The target is a carboxymuconolactone decarboxylase from Actinomycetota.

Target sequence: MAERPTPVLDVLTQMTASSVETSNLDTHSLMLVRLAAMAAIGAPPASYLLSIGPAQDSGVTLEDVQDVLSAVAPIVGTSRVIAATGNIARALGFAIDLATELEQYDE

Starting nanobody, numbered sequentially along the chain: EVQLVESGGGLVQPGRSLTLSCAASGSTQGVYISGWYRQAPGKQRELVAAIFAWATKYADSVKGRFTISRDNAKNSIYLQMNSLRPEDTALYYCARLELFPSLKVYWGQGTQVTVSS

The two are predicted to dock like this:
């Protein structure tokens, strides 16, 4: 019997778990490093959305996020920082607006 | 695999306060939005308040009176309800919309809040 293909989300979950397990960085530092990397590569809102929950769970504050963006600005440039700020805001807004959709959800 | 258990409902007089709690058990990892919803008899379920990271959203009818908060250490969310009115009477549910790793909605069983003299 052939195995079913693993969904993309399942693969990403396993990669994320393995990365955390093999790193000696504490979780808070790990999330800040990932945020800096996302800003550097111009990550879209979806990437920030996937990281925000774990970052907050590790104690990352909004002040920490602002501090990371300030720290990388000389490296990645103003346009990347502005884009990251906007994409984080879009991710937060999208997520919180989804809560309204549950008013009509039966299952 | 997440179970949500609400508590803190009851009968209170108008103008008084209540705090609802929702404790989550099971897997606490992932990306999720948490919220409080309410449904009065014969009415549609409505969002009362939602929280995701540092963002919150409130129904217009409760702004300034209700506050949602989260305690990650206790894997719990709270709804502080001040200046309660008879129209706040409803069955209150907590919910979690998990976006990752599984796209799934979890509901609690609900806790009744009744505001009357």
């Amino acid at each position: 019997m052939a195995e079913r293909p693993t969904p993309v989300l399942d693969v990403l979950t396993q990669m994320t778990a393995s990365s955390v397990e093999t790193s000696n960085l504490d979780t808070h530092s790990l999330m800040l490093v990932r945020l800096a990397a996302m800003a550097a590569i111009g990550a879209p809102p979806a990437s920030y959305l996937l990281s925000i929950g774990p970052a907050q769970d590790s104690g990352v504050t909004l002040e920490d996020v602002q501090d990371v963006l300030s720290a990388v600005a000389p490296i990645v440039g103003t346009s990347r920082v502005i884009a990251a700020t906007g994409n984080i805001a879009r991710a937060l807004g999208f997520a919180i607006d989804l809560a309204t959709e549950l008013e009509q959800y039966d299952e | 695999e997440v179970q949500l258990v609400e508590s803190g409902g009851g009968l209170v007089q108008p103008g008084r306060s209540l705090t609802l709690s929702c404790a989550a058990s099971g897997s606490t990892q992932g990306v999720y939005i948490s919220g409080w919803y309410r449904q009065a008899p014969g009415k549609q379920r409505e969002l009362v308040a939602a929280i995701f990271a540092w963002a919150t959203k409130y129904a217009d009818s409760v702004k300034g009176r209700f506050t949602i908060s989260r305690d990650n250490a206790k894997n719990s969310i709270y709804l502080q309800m001040n200046s309660l009115r008879p129209e706040d009477t409803a069955l209150y549910y907590c919910a979690r919309l998990e976006l990752f790793p599984s796209l799934k909605v979890y509901w609690g069983q609900g806790t009744q809040v009744t505001v009357s003299s």

All structures and binding outcomes here are computed predictions, untested by experiment.

## Design 1

The starting nanobody is the first parent, the best design so far, and receives Q29L + F100H. Q29 in CDR1 has no lasting contact with the target, while F100 in CDR3 rests against target L9, T13 and L50. The design ranks far worse, and no reliable complex is predicted. With no contacts to inspect, the loss cannot be assigned to either substitution.

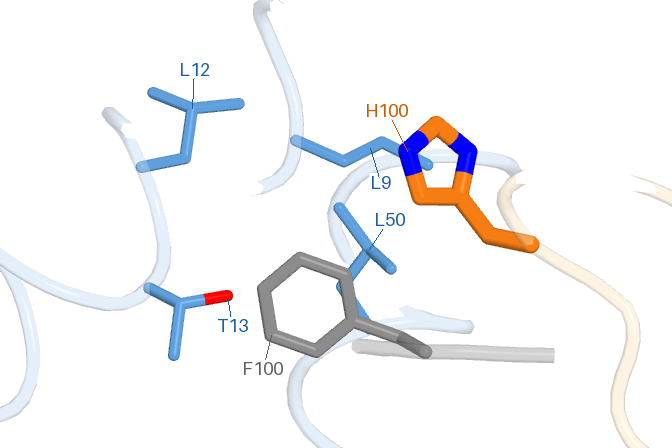
F100H laid onto the parent's pose near target L9, T13 and L50, with the old side chain gray, the new one orange and target residues blue. Each close-up shows one of several predicted models, with close polar atoms joined by dashes; the text counts only contacts that most of the models share.

## Design 2

Y32I + F52Y + A55G alters CDR1 and CDR2. Y32 makes no steady contact, F52 sits among target L49, I52, L92 and A95, and A55 grazes target L92 and I96. Predicted binding is far weaker, with no dependable placement of the nanobody. Burying a hydroxyl among the nonpolar neighbors of F52 may be costly, although the other substitutions could also contribute.

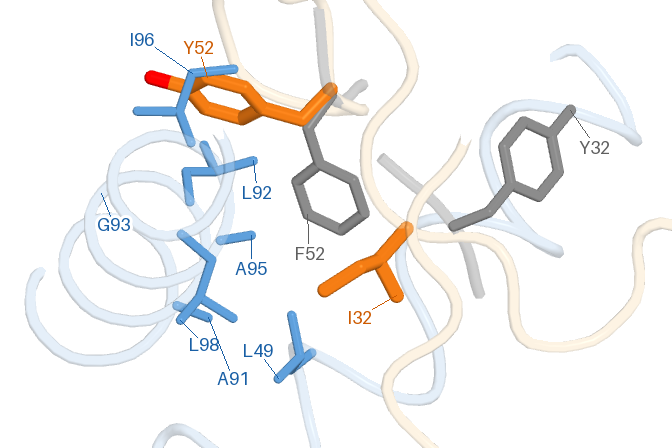
F52Y and Y32I superimposed on the parent's pose, with target L49, L92, A95 and L98.

## Design 3

I33W enlarges a CDR1 side chain that lies against target A95 and L98. Computed binding goes down sharply, and no convincing complex emerges. The likely reason is steric: this helix face seems to leave too little room for an indole ring.

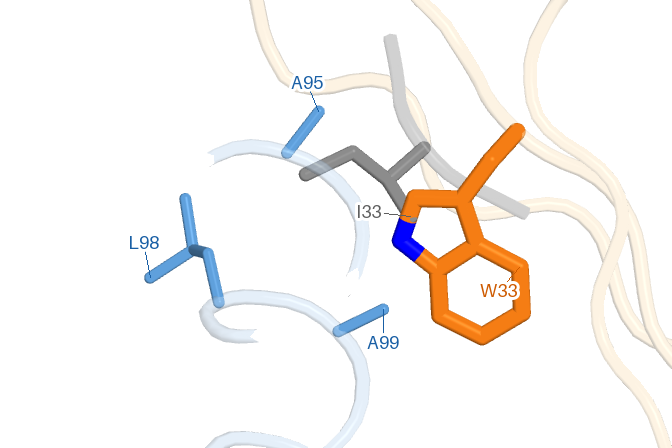
I33W beside target A95, L98 and A99.

## Design 4

V31N puts an amide in place of a CDR1 valine that touches target L50. Predicted affinity is higher, and this design becomes the parent. N31 forms hydrogen bonds to the backbone of target L49, L50 and G53 and leans on P54. Proline has no amide hydrogen to donate within a helix, so nearby carbonyls may be available to a short polar side chain, an opportunity valine cannot use.

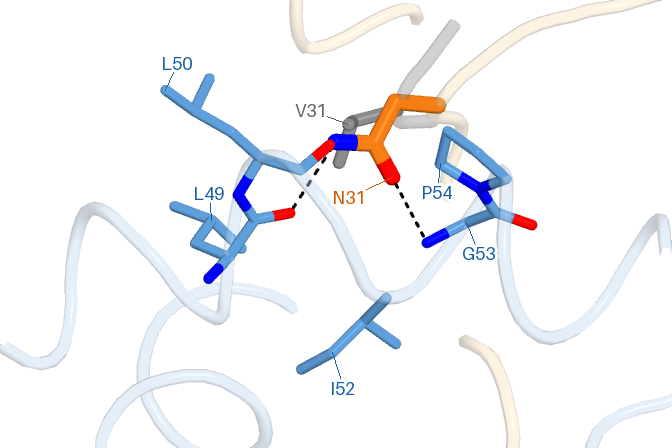
V31N with target L49, L50, G53 and P54.

## Design 5

N31A + I33V + V105A shortens three side chains. N31 bonds to the target backbone around L49 to G53, I33 meets target A95 and L98, and V105 in CDR3 touches target L102 and Y105. The result is inferior by the score. A31 only brushes L49 and G53, V33 retains the contact with A95, and A105 keeps both partners. The missing hydrogen bonds are the likeliest cause, though their effect is not isolated.

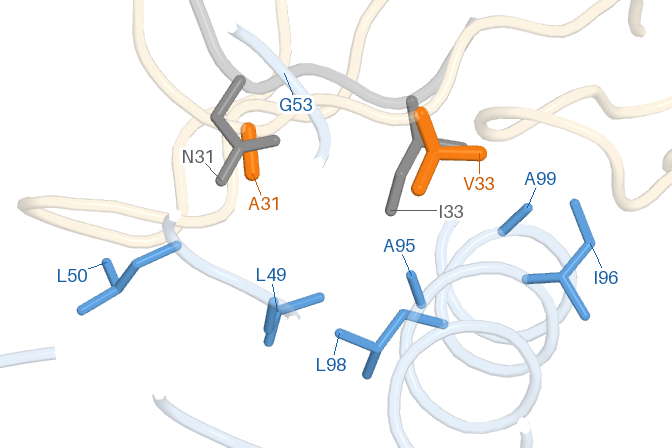
N31A and I33V near target L49, L50, G53, A95 and L98.

## Design 6

A95V + F100W adds bulk to CDR3, where binder A95 has no steady partner and F100 contacts target L9 and L50. This design ranks worse than the parent. V95 reaches target L102, and W100 keeps the phenylalanine's partners. Nearby, binder Y37 gains a hydrogen bond to the L102 backbone as R45 loses one, and binder L47 loses its hold on target E103. The added bulk may shift the framework contacts unfavorably.

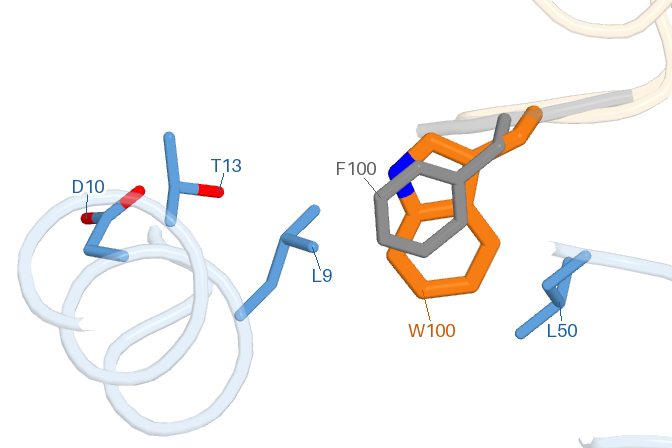
F100W with target L9, D10, T13 and L50.

## Design 7

In I33V + P101S + K104P, the isoleucine rests on target A95 and L98. The CDR3 residues are peripheral, with P101 skimming target T6 and D10, and K104 skimming E3. Predicted binding is stronger, and all three substitutions are carried forward. V33 keeps the A95 contact, S101 grazes target R4, and P104 has no lasting partner. Binder A55 and K57 take over from A50 against target I96, while N31 loses its bond to target L50. These mixed changes do not clearly explain the gain.

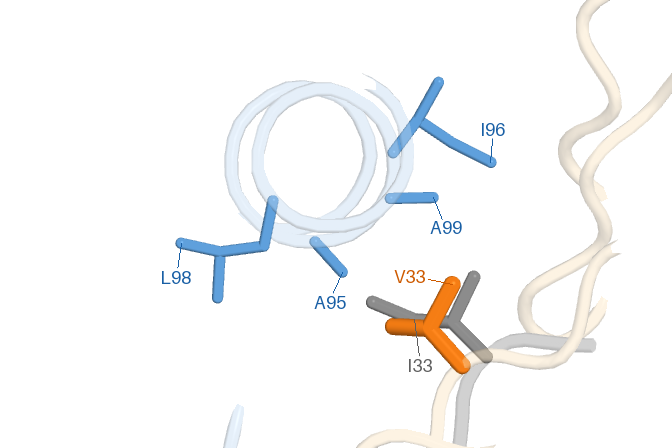
I33V facing target A95, I96, L98 and A99.

## Design 8

A50Y + S102N + V105T replaces a CDR2 alanine lightly touching target I96 and A99, a CDR3 serine against target E3, and the valine beside target L102 and Y105. Predicted affinity is much lower, and the binding geometry is uncertain. Tyrosine may crowd the helix, and threonine brings a hydroxyl to a largely nonpolar contact, but the effects cannot be separated.

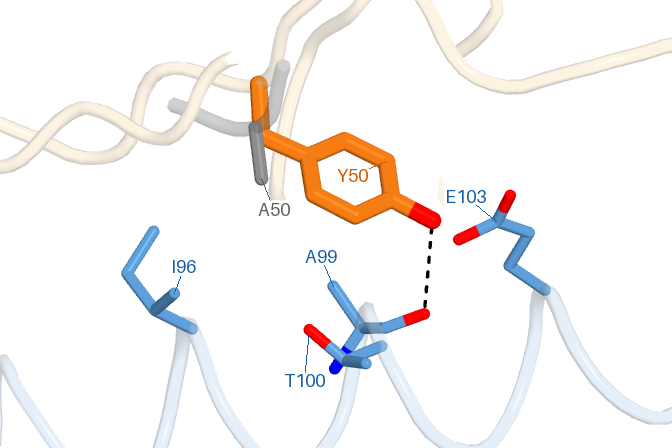
A50Y near target I96, A99, T100 and E103.

## Design 9

G30H + T56W places rings at two marginal contacts: G30 in CDR1 is just within reach of target G53 and D57, and T56 in CDR2 of target I96. The ranking is essentially unchanged, so the parent stays. H30 lies against target P54 and hydrogen bonds to D57, W56 still only grazes I96, and binder V105 loses contact with target Y105. Gains and losses may cancel.

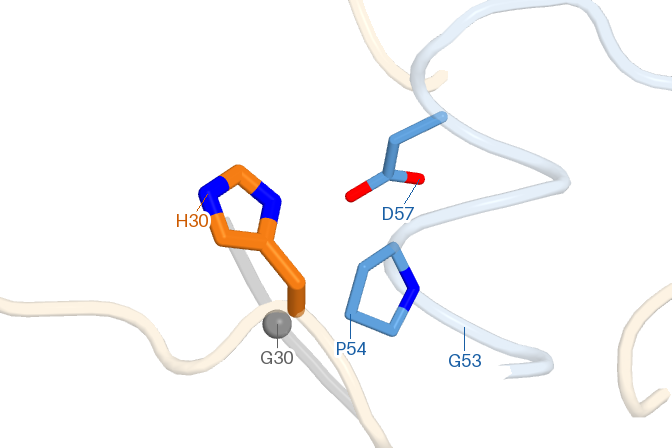
G30H beside target G53, P54 and D57.

## Design 10

G30P + F100H changes the same glycine along with the phenylalanine, which in this parent touches target L49 and L50. Computed binding goes up, making this the new parent. P30 settles against target P54 and D57, H100 has no steady contact, and binder R70 loses a salt bridge to D57.

Proline plausibly adds contact surface and stiffens the loop next to N31, though its effect is not isolated. F100H is tolerated here, which suggests that Q29L or the different background accounts for the result of design 1.

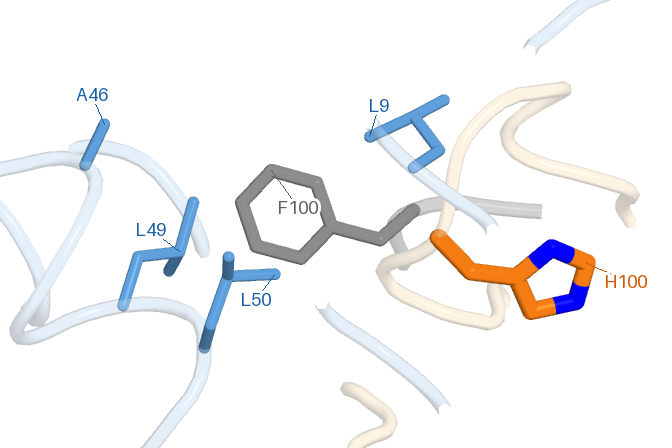
F100H with target L9, A46, L49 and L50.

## Design 11

P30G + N31A + V105A trims the proline against target P54 and D57, the asparagine bonded to the backbone of target L49 and G53, and the valine against target L102 and Y105. By the score, the design is greatly inferior. G30 makes no lasting contact, A31 scarcely reaches the helix, and A105 keeps only L102. The drop exceeds that of design 5, perhaps because neighboring CDR1 contacts disappear together.

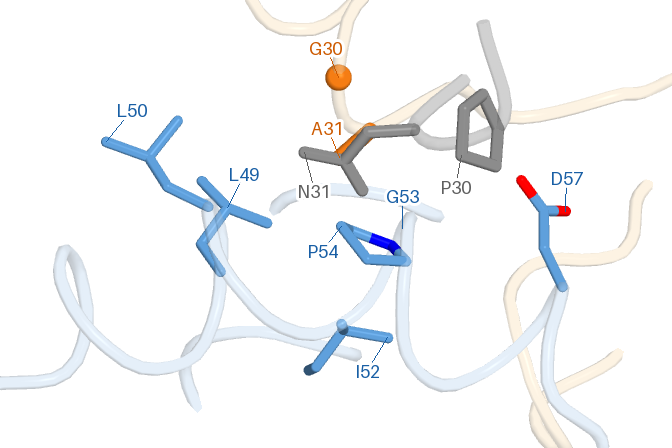
N31A and P30G near target L49, G53, P54 and D57.

## Design 12

N31Y + A53Q + V105M lengthens three side chains. N31 bonds to the target backbone, A53 in CDR2 touches target Q56, and V105 meets target L102 and Y105. The design ranks far below the parent and has no trustworthy bound structure. These sites may fit too closely for longer residues, and tyrosine is unlikely to reproduce the hydrogen-bond geometry of asparagine.

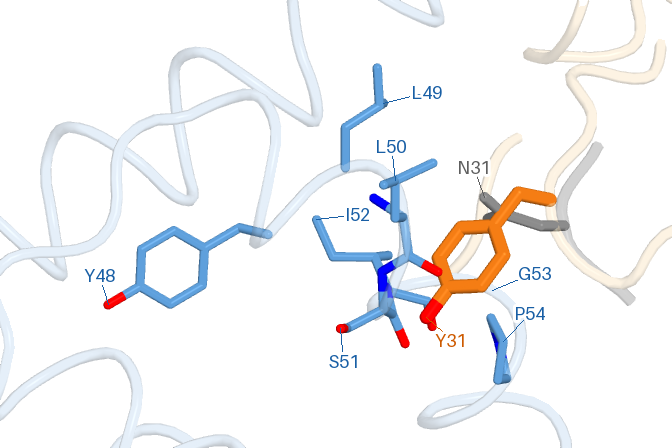
N31Y laid onto the parent's pose along target Y48 to P54.

## Design 13

W54Y exchanges one aromatic residue for another in CDR2. The tryptophan contacts target I52, Q56, V60, T61, L62, V65 and L92 and hydrogen bonds to the V60 backbone. Predicted binding is weaker. Tyrosine preserves that bond and the contacts with Q56 and V60 to L62, but no longer reaches I52, V65 or L92. The broad nonpolar surface of the indole therefore appears to matter beyond its hydrogen bond.

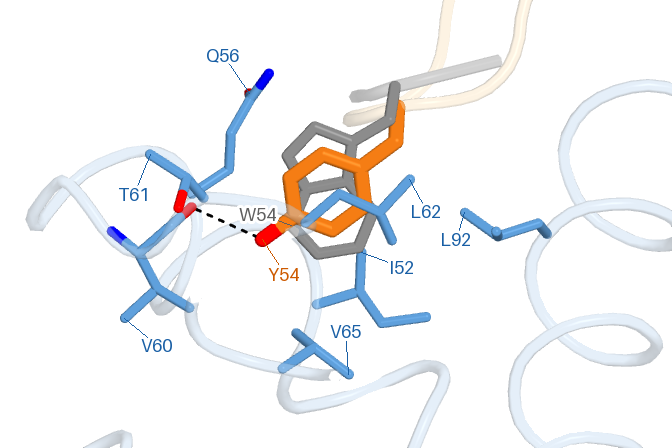
W54Y among target I52, Q56, V60, L62, V65 and L92.

## Design 14

N31F alone replaces the amide that bonds to the backbone of target L49 and G53 and rests against G53 and P54. Computed binding goes down steeply. F31 touches target L50 and P54 but makes no hydrogen bonds. Binder P30 also loses contact with target D57, although R70 regains its salt bridge there. As with the original valine, hydrophobic contact seems a poor replacement for polar recognition of the backbone.

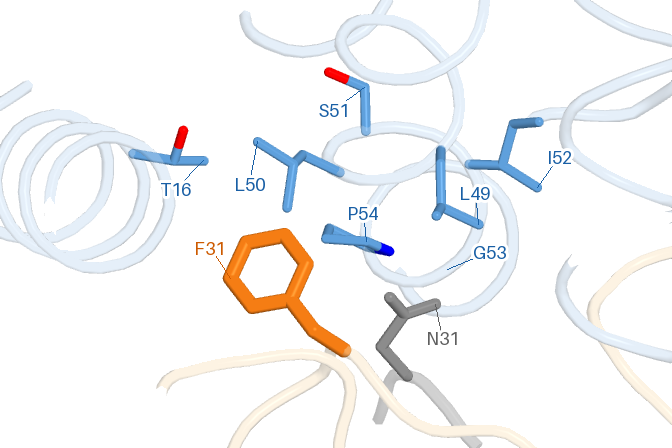
N31F beside target L49, L50, G53 and P54.

## Design 15

N31E + F52L changes the backbone-bonding asparagine and the ring seated among target L49, I52, L92 and A95. Predicted affinity is far lower, and no well-defined complex results. Glutamate is longer than asparagine and, when charged, cannot donate a hydrogen bond to a carbonyl, while leucine may underfill the site of the ring. Either could be responsible.

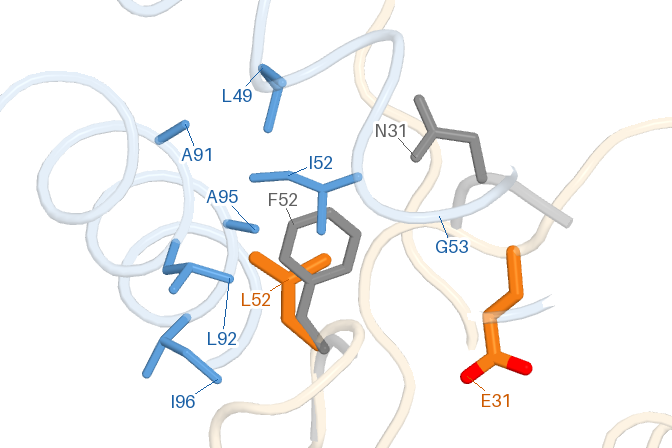
F52L and N31E superimposed on the parent's pose, with target L49, I52, G53, L92 and A95.

## Design 16

F52Y + W54G + A95L alters both CDR2 aromatics, which share target I52 and L92 as partners, and a CDR3 alanine that grazes target L102. The design ranks much worse. Y52 keeps the phenylalanine's contacts, adds target I96 and bonds to the L49 backbone, so tyrosine can fit in this setting. G54 retains only a glancing contact with target Q56. L95 reaches L102, but binder R45 loses its hydrogen bonds to the target backbone. Removal of the indole is probably a major cost, possibly compounded by the disturbance at R45.

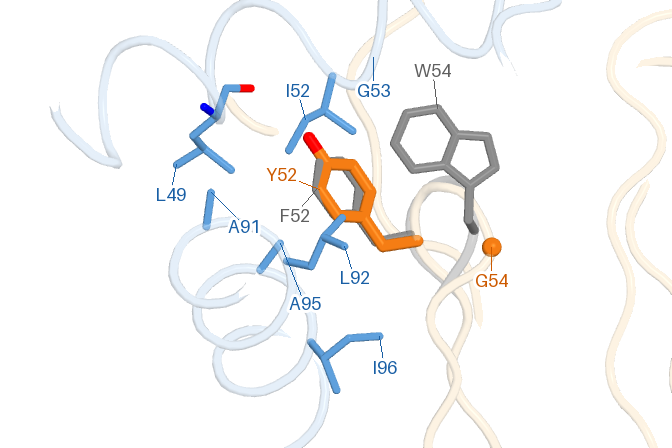
F52Y and W54G with target L49, I52, L92, A95 and I96.

## Design 17

F52M + K57S replaces the phenylalanine in its nonpolar site and a CDR2 lysine that lies along target I96 and hydrogen bonds to T100. Predicted binding is much weaker, and the nanobody cannot be placed reliably. Methionine lacks the flat, rigid face of a ring, and serine is probably too short to reach the lysine's partners.

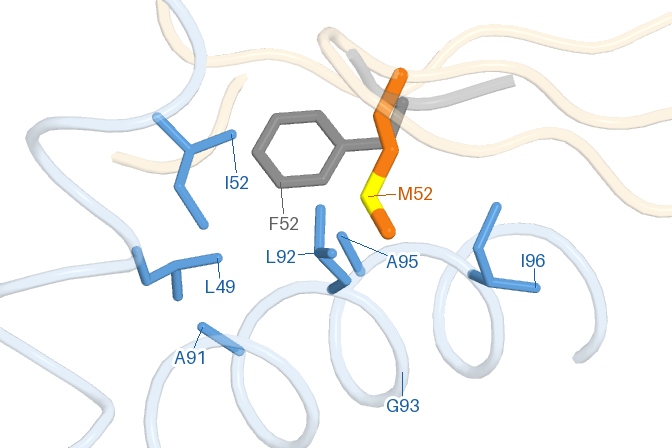
F52M laid onto the parent's pose among target L49, I52, L92 and A95.

## Design 18

F52M + A95W + L97W combines the same methionine with two CDR3 tryptophans. In the parent, F52 bridges the helices bearing target L49 and L92, binder A95 skims target L102, and L97 rests on target L98 and L102. The design is far inferior by the score and yields no credible complex. Crowding near L102 could add to the loss of the phenyl ring.

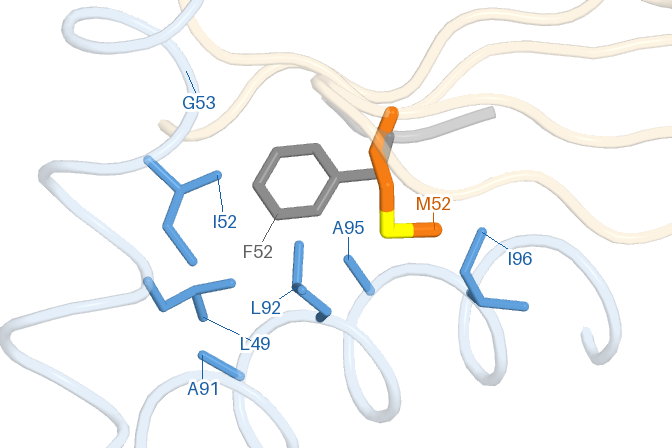
F52M in the parent's pose, near target L49, I52, G53, L92 and A95.

## Design 19

N31F + W54H changes the asparagine bonded to target L49 and G53 and the tryptophan that spans target I52, V60, V65 and L92. Computed binding goes down a long way, leaving no reliable geometry to examine. N31F alone already causes a large drop, and histidine probably covers too little of the tryptophan's site to compensate.

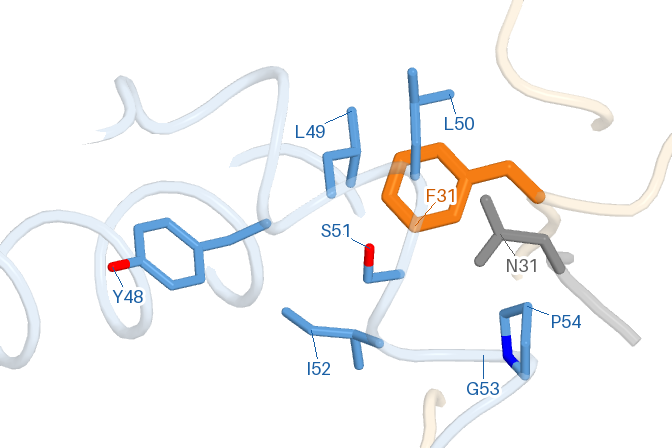
N31F superimposed on the parent's pose along target Y48 to P54.

## The best design

Design 10 is the best overall, carrying G30P + V31N + I33V + F100H + P101S + K104P. It ranks far better than the starting nanobody, and its interface is predicted with confidence.

Final sequence: EVQLVESGGGLVQPGRSLTLSCAASGSTQPNYVSGWYRQAPGKQRELVAAIFAWATKYADSVKGRFTISRDNAKNSIYLQMNSLRPEDTALYYCARLELHSSLPVYWGQGTQVTVSS

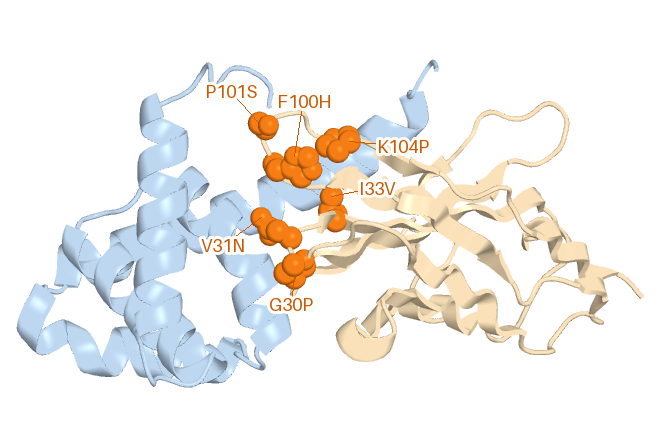
The whole final complex, with the target pale blue, the binder pale orange and side chains that differ from the start as orange spheres.

## What this target wants from a binder

In CDR1, the predictions favor a short hydrogen-bond donor at binder position 31, where asparagine engages the backbone of target L49 and G53. Single substitutions place it above both valine and phenylalanine. Proline at 30 and valine at 33 fit alongside it, though each arrives together with other changes.

In CDR2, they favor aromatic residues against the hydrophobic surface around target I52 and L92. Tryptophan at 54 combines broad packing with a hydrogen bond to the target V60 backbone. Phenylalanine at 52 is best retained, although all its replacements come in combinations.

Along target I96 to Y105, the favored design keeps nonpolar contacts from binder L47, L97, V105 and W107, and hydrogen bonds from Y37, R45 and K57. The original contacts of binder F100 appear dispensable.

The predictions disfavor removing the amide at binder position 31, shrinking the ring at 54 and placing tryptophan at 33. With less certainty, they also argue against added bulk at 50, 53, 95 and 97, where the existing side chains already lie close to the target's helices.